Designing an antibody Fv against a Fur family transcriptional regulator

How can an antibody grip a surface where greasy side chains lie among charges of both signs? This site, on a Fur family transcriptional regulator from an uncultured Blautia species, mixes leucines and tyrosines with arginines, a lysine and a glutamate, spread over helices and an N-terminal loop. A binder must cover the nonpolar patches without leaving buried polar groups unpartnered.

Target sequence: MATLKYSRQRERIREYVRSCKEHPTADNVYGVMKEEFPNISLGTVYRNLSLLVELGEITKISIDNGPDRFDCNTKPHSHFICIHCHCIQDIEIPEIDCVVEKASEDINGKISAHRTTLYGICKQCLEEEKKKKLLDNFYQVC

Starting Fv: VH: EVQLQQSGAELVKAGASVKLSCPASGLFPYILFIHWVKQRPEQGLEWIGRIIFVNGSTKFDPKFQGKATITADTSSNTAYLQLSSLTSEDTAVYYCAREEEFSLAYWGQGTTLTVSS VL: DIQMTQSSSSFSVSLGDRVTITCKATEDVYDVLAWYQQKPGSAPRLLISGASKLQTGVPSRFSGSGSGKDYTLSITSLQTEDVATYYCQQGLKDPATFGGGTKLEIK

Backbone model:
């Protein structure tokens, strides 16, 4: 008779990612996990995250100019990525189904999955640009 | 006690296939990983690949793509390594090992495979 | 893929010596590194996990250190039973590659 053994570190990592509304990086997860596991390495955190992705418990979001992010939502959906601060927001684009159907016609096949990523500037970064522009104009009025 | 009881030595002709078994017993982790490692006579260790029992997910070293297939039977907690199109380069000892905390904590005794012409 | 290099394939050693075996990775492995001991005719034995975590039943004369790409296994007072081949392995990324091994031989 065999008794299953849990990895306590992996379960705490899983719980954090699944409870986090933001899309944490491996470094974000590491920072939180060190509070409970002072001797944990970044490598151990990364390897556990990679395993959770392979098991289908979480999803990895690959970013061209930044570190990978992790998402508890394993269903197909769309993301917005800020090119300045790299924040990630979940978005819904109902019209994307029409685009997928048109693409299916072009390839004469069946599309089983899709992923849409939009890049731009988030509200907070736009507000910081507006503040900086206003300050610059103030100093130029002599 | 954790034990990996590998199948006995095999003598197989070139061009054939062979399937090696690794039944595991003892205390199992919640997620069971079995790795396969090759060691040619007087040579070092080569990682072949591994399987996760719960979902059958496998990963391989590219050198063994098309050569090796790894499967598992969850009802008997047995992992299998199948090697196809055998050549003299496949003559080696094949170990199975159980991963714990990203390291190979428990090793089988090894199965010696000899490929004859 | 990450390649692991043990620059010395063998060392000639004397009983009581301090022995240091090195292992270099082509990329950072962030301490996800293991050391194994293998005696002729036997399966490898895990000595060190996580670069420095000594396994249960492994004598305290063994220790692991290093970070980034460069790791070492040390034996502070070599015993006759330590004459074996030693392998490093990274577990950060698949394929989980081994070093080429370092064999200890008595002078």
């Amino acid at each position: 008779m065999a008794t299953l053994k849990y990895s306590r570190q992996r379960e705490r990592i899983r719980e954090y990612v699944r409870s986090c509304k933001e899309h944490p990086t491996a470094d974000n997860v590491y920072g939180v996990m060190k509070e409970e596991f002072p001797n944990i390495s970044l490598g151990t955190v990364y390897r556990n995250l990679s395993l959770l992705v392979e098991l289908g418990e979480i999803t990895k979001i690959s970013i061209d100019n930044g570190p990978d992010r992790f998402d508890c939502n394993t269903k197909p959906h769309s993301h917005f990525i800020c090119i300045h601060c790299h924040c990630i927001q979940d978005i819904e684009i109902p019209e994307i189904d029409c685009v997928v159907e048109k693409a299916s016609e072009d390839i004469n096949g069946k599309i089983s999955a899709h992923r849409t990523t939009l890049y731009g500037i988030c509200k907070q970064c736009l507000e910081e640009e507006k503040k900086k522009k206003l300050l610059d104009n103030f100093y130029q009025v002599c | 006690e954790v034990q990996l009881q590998q199948s006995g030595a095999e003598l197989v002709k070139a061009g054939a296939s062979v399937k090696l078994s690794c039944p595991a017993s003892g205390l199992f982790p919640y997620i069971l990983f079995i790795h396969w490692v090759k060691q040619r006579p007087e040579q070092g260790l080569e990682w072949i690949g591994r399987i996760i029992f719960v979902n059958g997910s496998t990963k391989f070293d590219p050198k063994f793509q098309g050569k090796a297939t790894i499967t598992a039977d969850t009802s008997s907690n047995t992992a299998y390594l199948q090697l196809s199109s055998l050549t003299s380069e496949d003559t080696a000892v094949y170990y199975c090992a159980r991963e714990e905390e990203f390291s190979l904590a428990y090793w089988g005794q090894g199965t010696t495979l000899t490929v004859s012409s | 893929d990450i390649q692991m290099t043990q620059s010395s394939s063998s060392f000639s050693v004397s009983l009581g010596d301090r022995v240091t075996i090195t292992c270099k990775a082509t990329e950072d492995v962030y301490d996800v590194l293991a050391w194994y001991q293998q005696k002729p005719g036997s399966a490898p034995r895990l000595l060190i996990s996580g670069a420095s975590k000594l396994q249960t039943g492994v004598p305290s004369r063994f220790s692991g250190s290093g970070s980034g790409k460069d790791y070492t296994l040390s034996i502070t007072s070599l015993q006759t039973e330590d004459v074996a081949t030693y392998y490093c392995q990274q577990g950060l990324k698949d394929p989980a590659t081994f070093g080429g091994g370092t064999k200890l031989e008595i002078k």

Every structure and binding effect described here comes from computation, and none from measurement. HC and LC mark the binder's heavy and light chains, each numbered sequentially, and residues without either mark belong to the target. Each step mutates the incumbent, the best design so far, and is judged against it.

Step 1. Problem: What does LC Leu92Phe do in CDR-L3?

Solution: The mutation is predicted to be tolerated, with no real change, and the incumbent stays. Leucine and phenylalanine both rest against Gly43 and Tyr46, so the ring finds no new partner. LC Asp94 no longer lies near the like-charged Glu54, but this brings no evident gain.

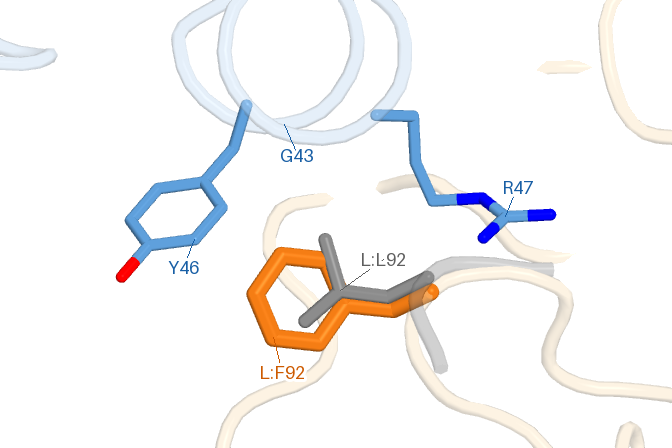
LC Leu92Phe beside target Gly43, Tyr46 and Arg47, with the old side chain gray, the new one orange and target residues blue. These views use one predicted model apiece and draw its polar contacts as dashes; some don't hold up in repeat predictions, and the text doesn't count them.

Step 2. Problem: How does the design respond to HC Asn55Asp in CDR-H2?

Solution: It is predicted to bind far worse, and the mutation is dropped. The asparagine hydrogen-bonds to the backbone of Glu54, whereas the variant cannot be placed reliably on the target. Aspartate has nearly the same shape, so the likely cause is chemical: it lacks the amide hydrogen-bond donor and brings negative charge toward a glutamate.

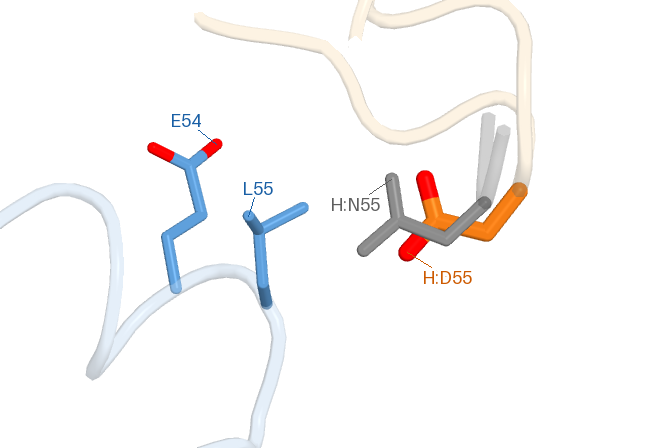
HC Asn55Asp, laid onto the incumbent's pose, near target Glu54 and Leu55.

Step 3. Problem: What follows from combining HC Ile31Arg, Lys59Ile and Phe102Leu, one in each heavy-chain CDR?

Solution: The calculation strongly disfavors the set, which is discarded. In the incumbent, HC Ile31 leans on Leu55, HC Lys59 grazes Glu54, and HC Phe102 lies against Arg47 and Asn48. The variant has no dependable binding geometry. Placing a charge by a leucine or removing an aromatic ring could each be costly, but their effects cannot be separated here.

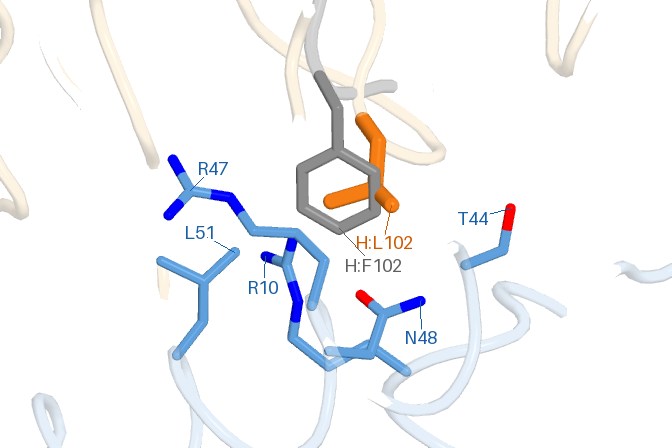
HC Phe102Leu among target Arg10, Thr44, Arg47, Asn48 and Leu51.

Step 4. Problem: How do HC Pro29Thr in CDR-H1 and HC Asn55Glu in CDR-H2 fare together?

Solution: The pair is predicted to be damaging and is not kept. The proline only brushes Leu4 and Lys5, while the asparagine bonds to the Glu54 backbone; where their replacements sit is uncertain. As in step 2, an acid replaces a donor beside Glu54, a plausible cause, although the proline mutation may contribute.

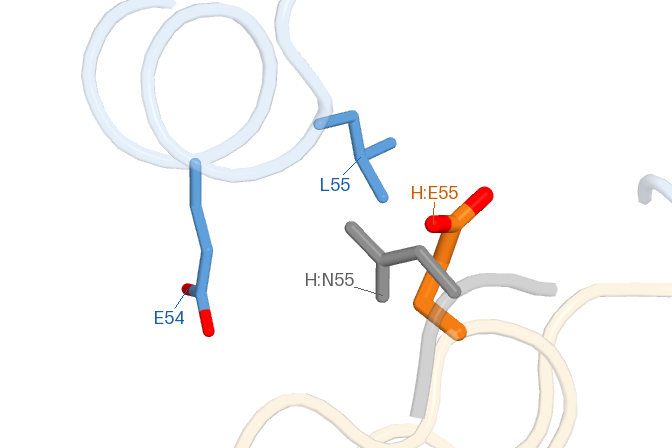
HC Asn55Glu near target Glu54 and Leu55.

Step 5. Problem: What is the effect of LC Asp31Ile in CDR-L1?

Solution: The variant is predicted to bind worse, so the aspartate remains. That residue has no consistent contact with the target, and the isoleucine variant yields no trustworthy pose. The contacts do not explain this result.

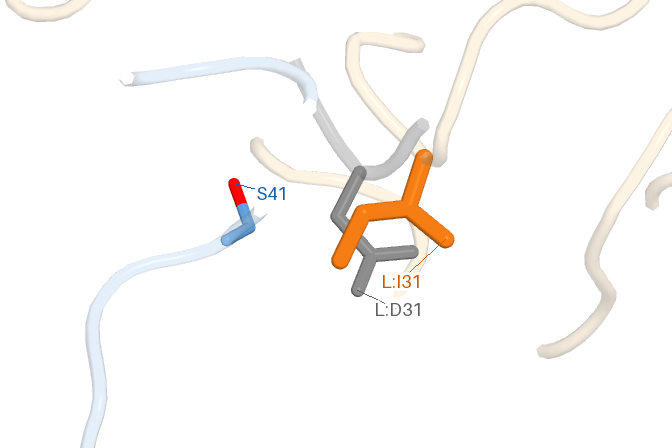
LC Asp31Ile with target Ser41.

Step 6. Problem: What happens with HC Phe102Ser in CDR-H3?

Solution: This mutation is predicted to be severely damaging and is rejected. The phenylalanine covers Arg47 and Asn48, and with serine the complex is no longer modelled convincingly. An aromatic face suits the flat guanidinium and amide groups of these residues, and serine is probably too small to replace it. The leucine variant of step 3 fits this reading, though it carries other mutations.

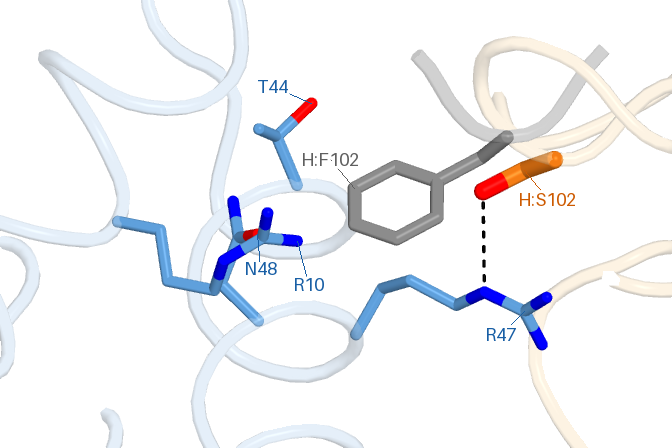
HC Phe102Ser with target Arg10, Thr44, Arg47 and Asn48.

Step 7. Problem: How does LC Val32Met in CDR-L1 affect the design?

Solution: The mutation is predicted to be advantageous, and the variant becomes the incumbent. Valine touches Gly43, while methionine reaches both Gly43 and Arg47. Its longer, flexible chain presumably fills space that the short, branched valine leaves open. Elsewhere, HC Ile31 gains contact with Arg10 and HC Glu100 loses its salt bridge to Lys5, so that charge pair appears dispensable.

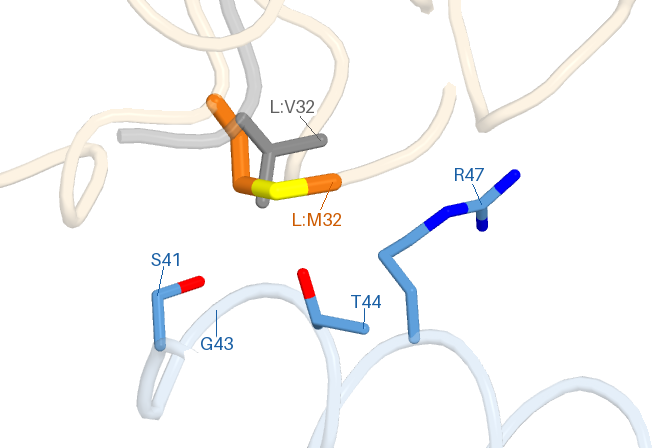
LC Val32Met beside target Ser41, Gly43, Thr44 and Arg47.

Step 8. Problem: What comes of HC Phe28Thr in CDR-H1, together with LC Tyr30His in CDR-L1 and LC Gly91Ser in CDR-L3?

Solution: The calculation favors the trio, and all three are carried forward. HC Phe28 has no lasting target contact in the incumbent, and neither does the threonine. LC His30 meets Leu42 as the tyrosine does, and LC Ser91 preserves the glycine's backbone hydrogen bond to Arg47. HC Ile31 loosens its hold on Arg10. These contacts neither explain the gain nor assign it to one mutation.

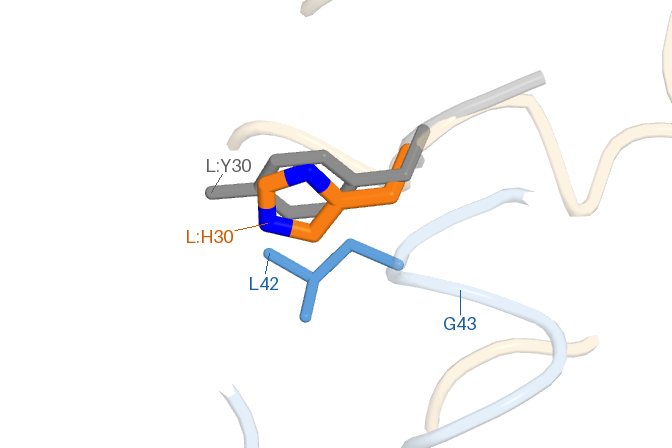
LC Tyr30His next to target Leu42 and Gly43.

Step 9. Problem: What results from HC Ile31Pro in CDR-H1 with HC Ile52Leu in CDR-H2?

Solution: This variant is predicted to bind better and takes over as incumbent. HC Ile31 only skims Arg10 and Leu55, and the proline makes no regular contact. At HC position 52, isoleucine touches Glu54, whereas leucine also reaches Leu51 and Leu55. New contacts join HC Tyr30 to Ala2, HC Leu32 to Leu51 and HC Val54 to Leu4, while HC Phe102 lets go of Asn48. Broader nonpolar coverage may explain the gain, but the credit belongs to the pair.

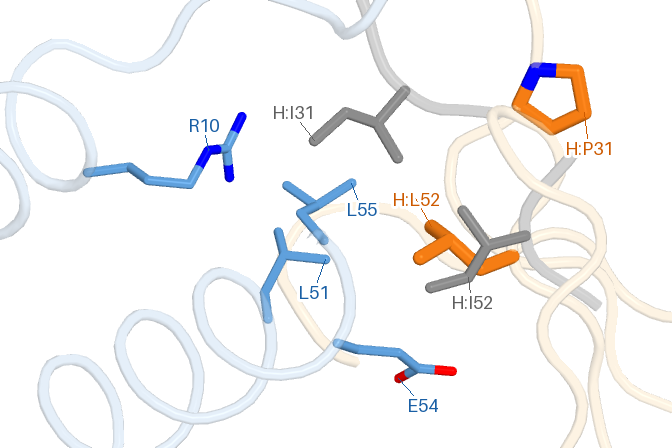
HC Ile52Leu and Ile31Pro with target Arg10, Leu51, Glu54 and Leu55.

Step 10. Problem: How does the design take HC Tyr30Phe in CDR-H1, HC Arg50His in CDR-H2 and LC Lys93Val in CDR-L3?

Solution: The combination is heavily disfavored by the calculation, leaving the incumbent in place. HC Phe30 keeps the tyrosine's contact with Ala2. The salt bridge from HC Arg50 to Glu54 becomes a hydrogen bond from histidine, and LC Val93 scarcely reaches Tyr46, against which the lysine rests. HC Phe33 gains contact with Glu54. Histidine is short and mostly neutral, so lost charge pairing is a reasonable suspect, as is the thinner cover on Tyr46.

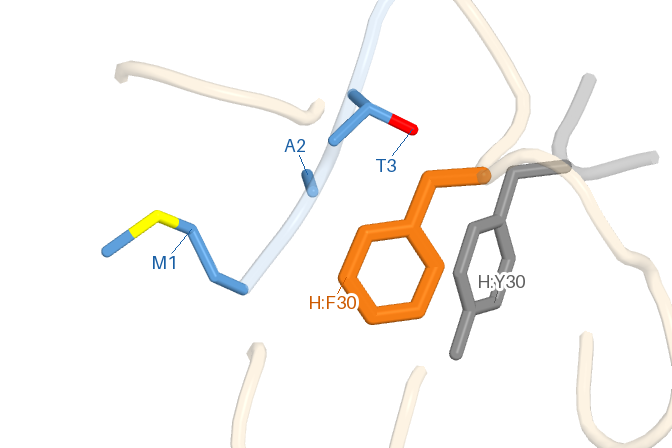
HC Tyr30Phe near target Met1, Ala2 and Thr3.

Step 11. Problem: What if HC Tyr30Phe comes instead with HC Thr58Tyr in CDR-H2 and LC Ser91Ile in CDR-L3?

Solution: These mutations are predicted to be tolerated, without a clear gain, and are not adopted. HC Phe30 trades the Ala2 contact for a light touch on Thr3, and HC Val54 leaves Leu4. HC position 58 stays at the fringe of Glu54. LC Ile91 still bonds to Arg47 through its backbone, as glycine and serine do. This result suggests that HC Tyr30Phe is not the main liability in step 10.

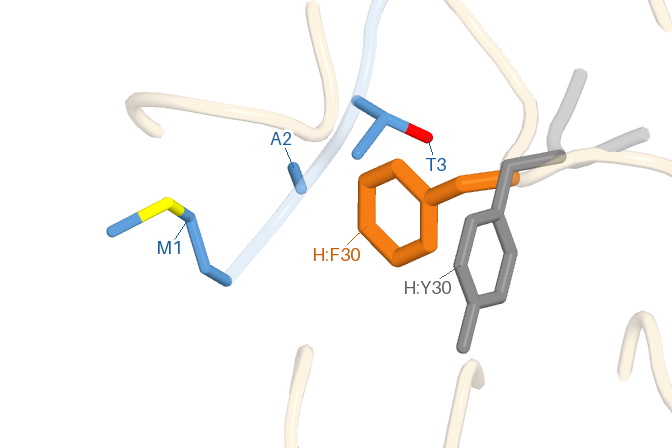
HC Tyr30Phe with target Met1, Ala2 and Thr3.

Step 12. Problem: What does HC Phe33Ile do in CDR-H1?

Solution: Predicted binding is much worse, and the incumbent stands. The phenylalanine presses against Leu51, but isoleucine finds no stable contact and the pose shifts. HC Tyr30, Leu32 and Val54 lose Ala2, Leu51 and Leu4, respectively. HC Phe102 regains Asn48, but HC Arg50 comes near the like-charged Arg47. In this setting, the smaller side chain seems to unseat the Fv without providing compensating contacts.

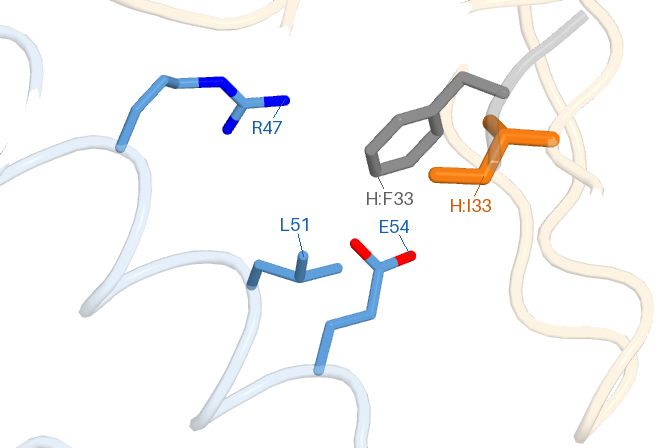
HC Phe33Ile with target Arg47, Leu51 and Glu54.

Step 13. Problem: How does HC Phe33Ile fare alongside HC Pro29Ser in CDR-H1 and HC Leu52Ile in CDR-H2?

Solution: Together they are predicted to be advantageous, giving a new incumbent. HC Ile33 has only a glancing contact with Leu51, and HC Ile52 keeps Glu54 while giving up Leu51 and Leu55. HC Ser29 brushes Lys5, where the proline has no steady partner. The pose shifts and sheds the same contacts with Ala2, Leu51 and Leu4 as in step 12.

This time, however, HC Leu27 meets Thr3, HC Tyr30 meets Leu4, and HC Thr28 forms a backbone-to-backbone hydrogen bond with Lys5. Removing the proline may free CDR-H1 to lie along the target's N-terminal loop, though neither companion mutation is tested alone. The effect of HC Phe33Ile evidently depends on its neighbors.

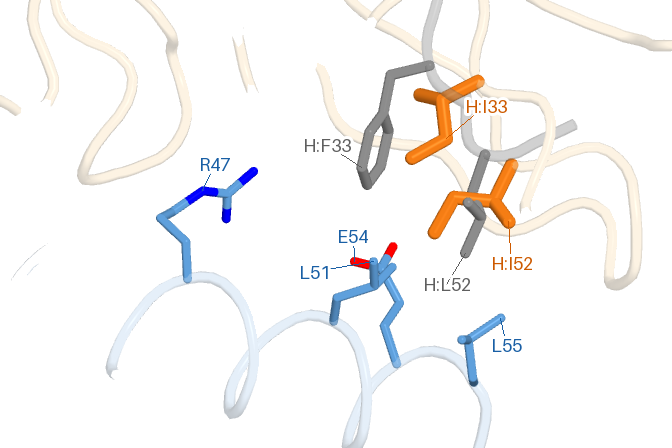
HC Leu52Ile and Phe33Ile with target Arg47, Leu51, Glu54 and Leu55.

Step 14. Problem: What is the effect of HC Leu32Ile in CDR-H1 with HC Arg50Pro and Ser57Asp in CDR-H2?

Solution: The set is predicted to be highly damaging and is not retained. HC Leu32 has no persistent contact in the incumbent, but HC Arg50 forms a salt bridge with Glu54, and HC Ser57 nestles against and hydrogen-bonds to that same residue. No credible pose emerges for the variant. Removing the glutamate's positive partner while adding an acid nearby probably hurts, and proline may also distort the backbone.

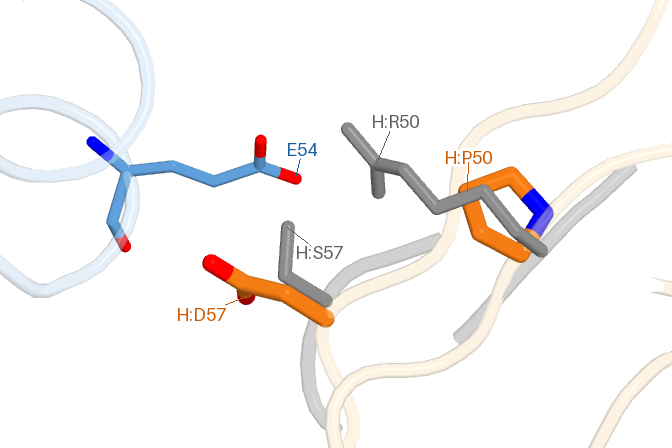
HC Ser57Asp and Arg50Pro, laid onto the incumbent's pose, near target Glu54.

The best design overall comes from step 13. It has a confidently modelled interface and is predicted to bind far better than the start. It carries HC Phe28Thr, Pro29Ser, Ile31Pro and Phe33Ile, plus LC Tyr30His, Val32Met and Gly91Ser; HC position 52 has returned to isoleucine.

Final Fv: VH: EVQLQQSGAELVKAGASVKLSCPASGLTSYPLIIHWVKQRPEQGLEWIGRIIFVNGSTKFDPKFQGKATITADTSSNTAYLQLSSLTSEDTAVYYCAREEEFSLAYWGQGTTLTVSS VL: DIQMTQSSSSFSVSLGDRVTITCKATEDVHDMLAWYQQKPGSAPRLLISGASKLQTGVPSRFSGSGSGKDYTLSITSLQTEDVATYYCQQSLKDPATFGGGTKLEIK

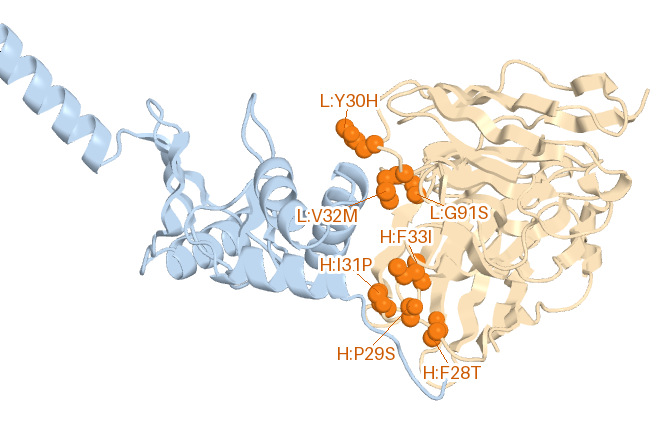
The final complex, with the target pale blue, the binder pale orange and side chains that differ from the start as orange spheres.

Around Glu54, the predictions favor a positive charge and hydrogen-bond donors: HC Arg50 for the salt bridge, HC Ser57 as a small polar partner and HC Asn55 for the target backbone, with nonpolar HC Ile52 alongside. Around Arg47, they favor an aromatic ring at HC position 102 and the long methionine at LC position 32, which in the final model also covers Gly43 and Thr44. LC position 91 works through its backbone, and LC position 92 accepts leucine or phenylalanine against Gly43 and Tyr46.

The predictions also favor a CDR-H1 that follows the N-terminal loop. HC Thr28 and Tyr30 pair backbone to backbone with Lys5, HC Leu27 covers Thr3, and HC Tyr30 lies against Leu4 and Tyr6 while its backbone bonds to Arg10. HC Pro31 now supplies nonpolar cover for Leu51 and Leu55.

The calculations argue against bringing further acids toward Glu54, shrinking HC Phe102 or putting isoleucine in place of LC Asp31. Both variants lacking HC Arg50 are also disfavored, though each has other mutations. A smaller side chain at HC position 33 is favored only with accompanying changes, so that position should be judged together with the loops around it.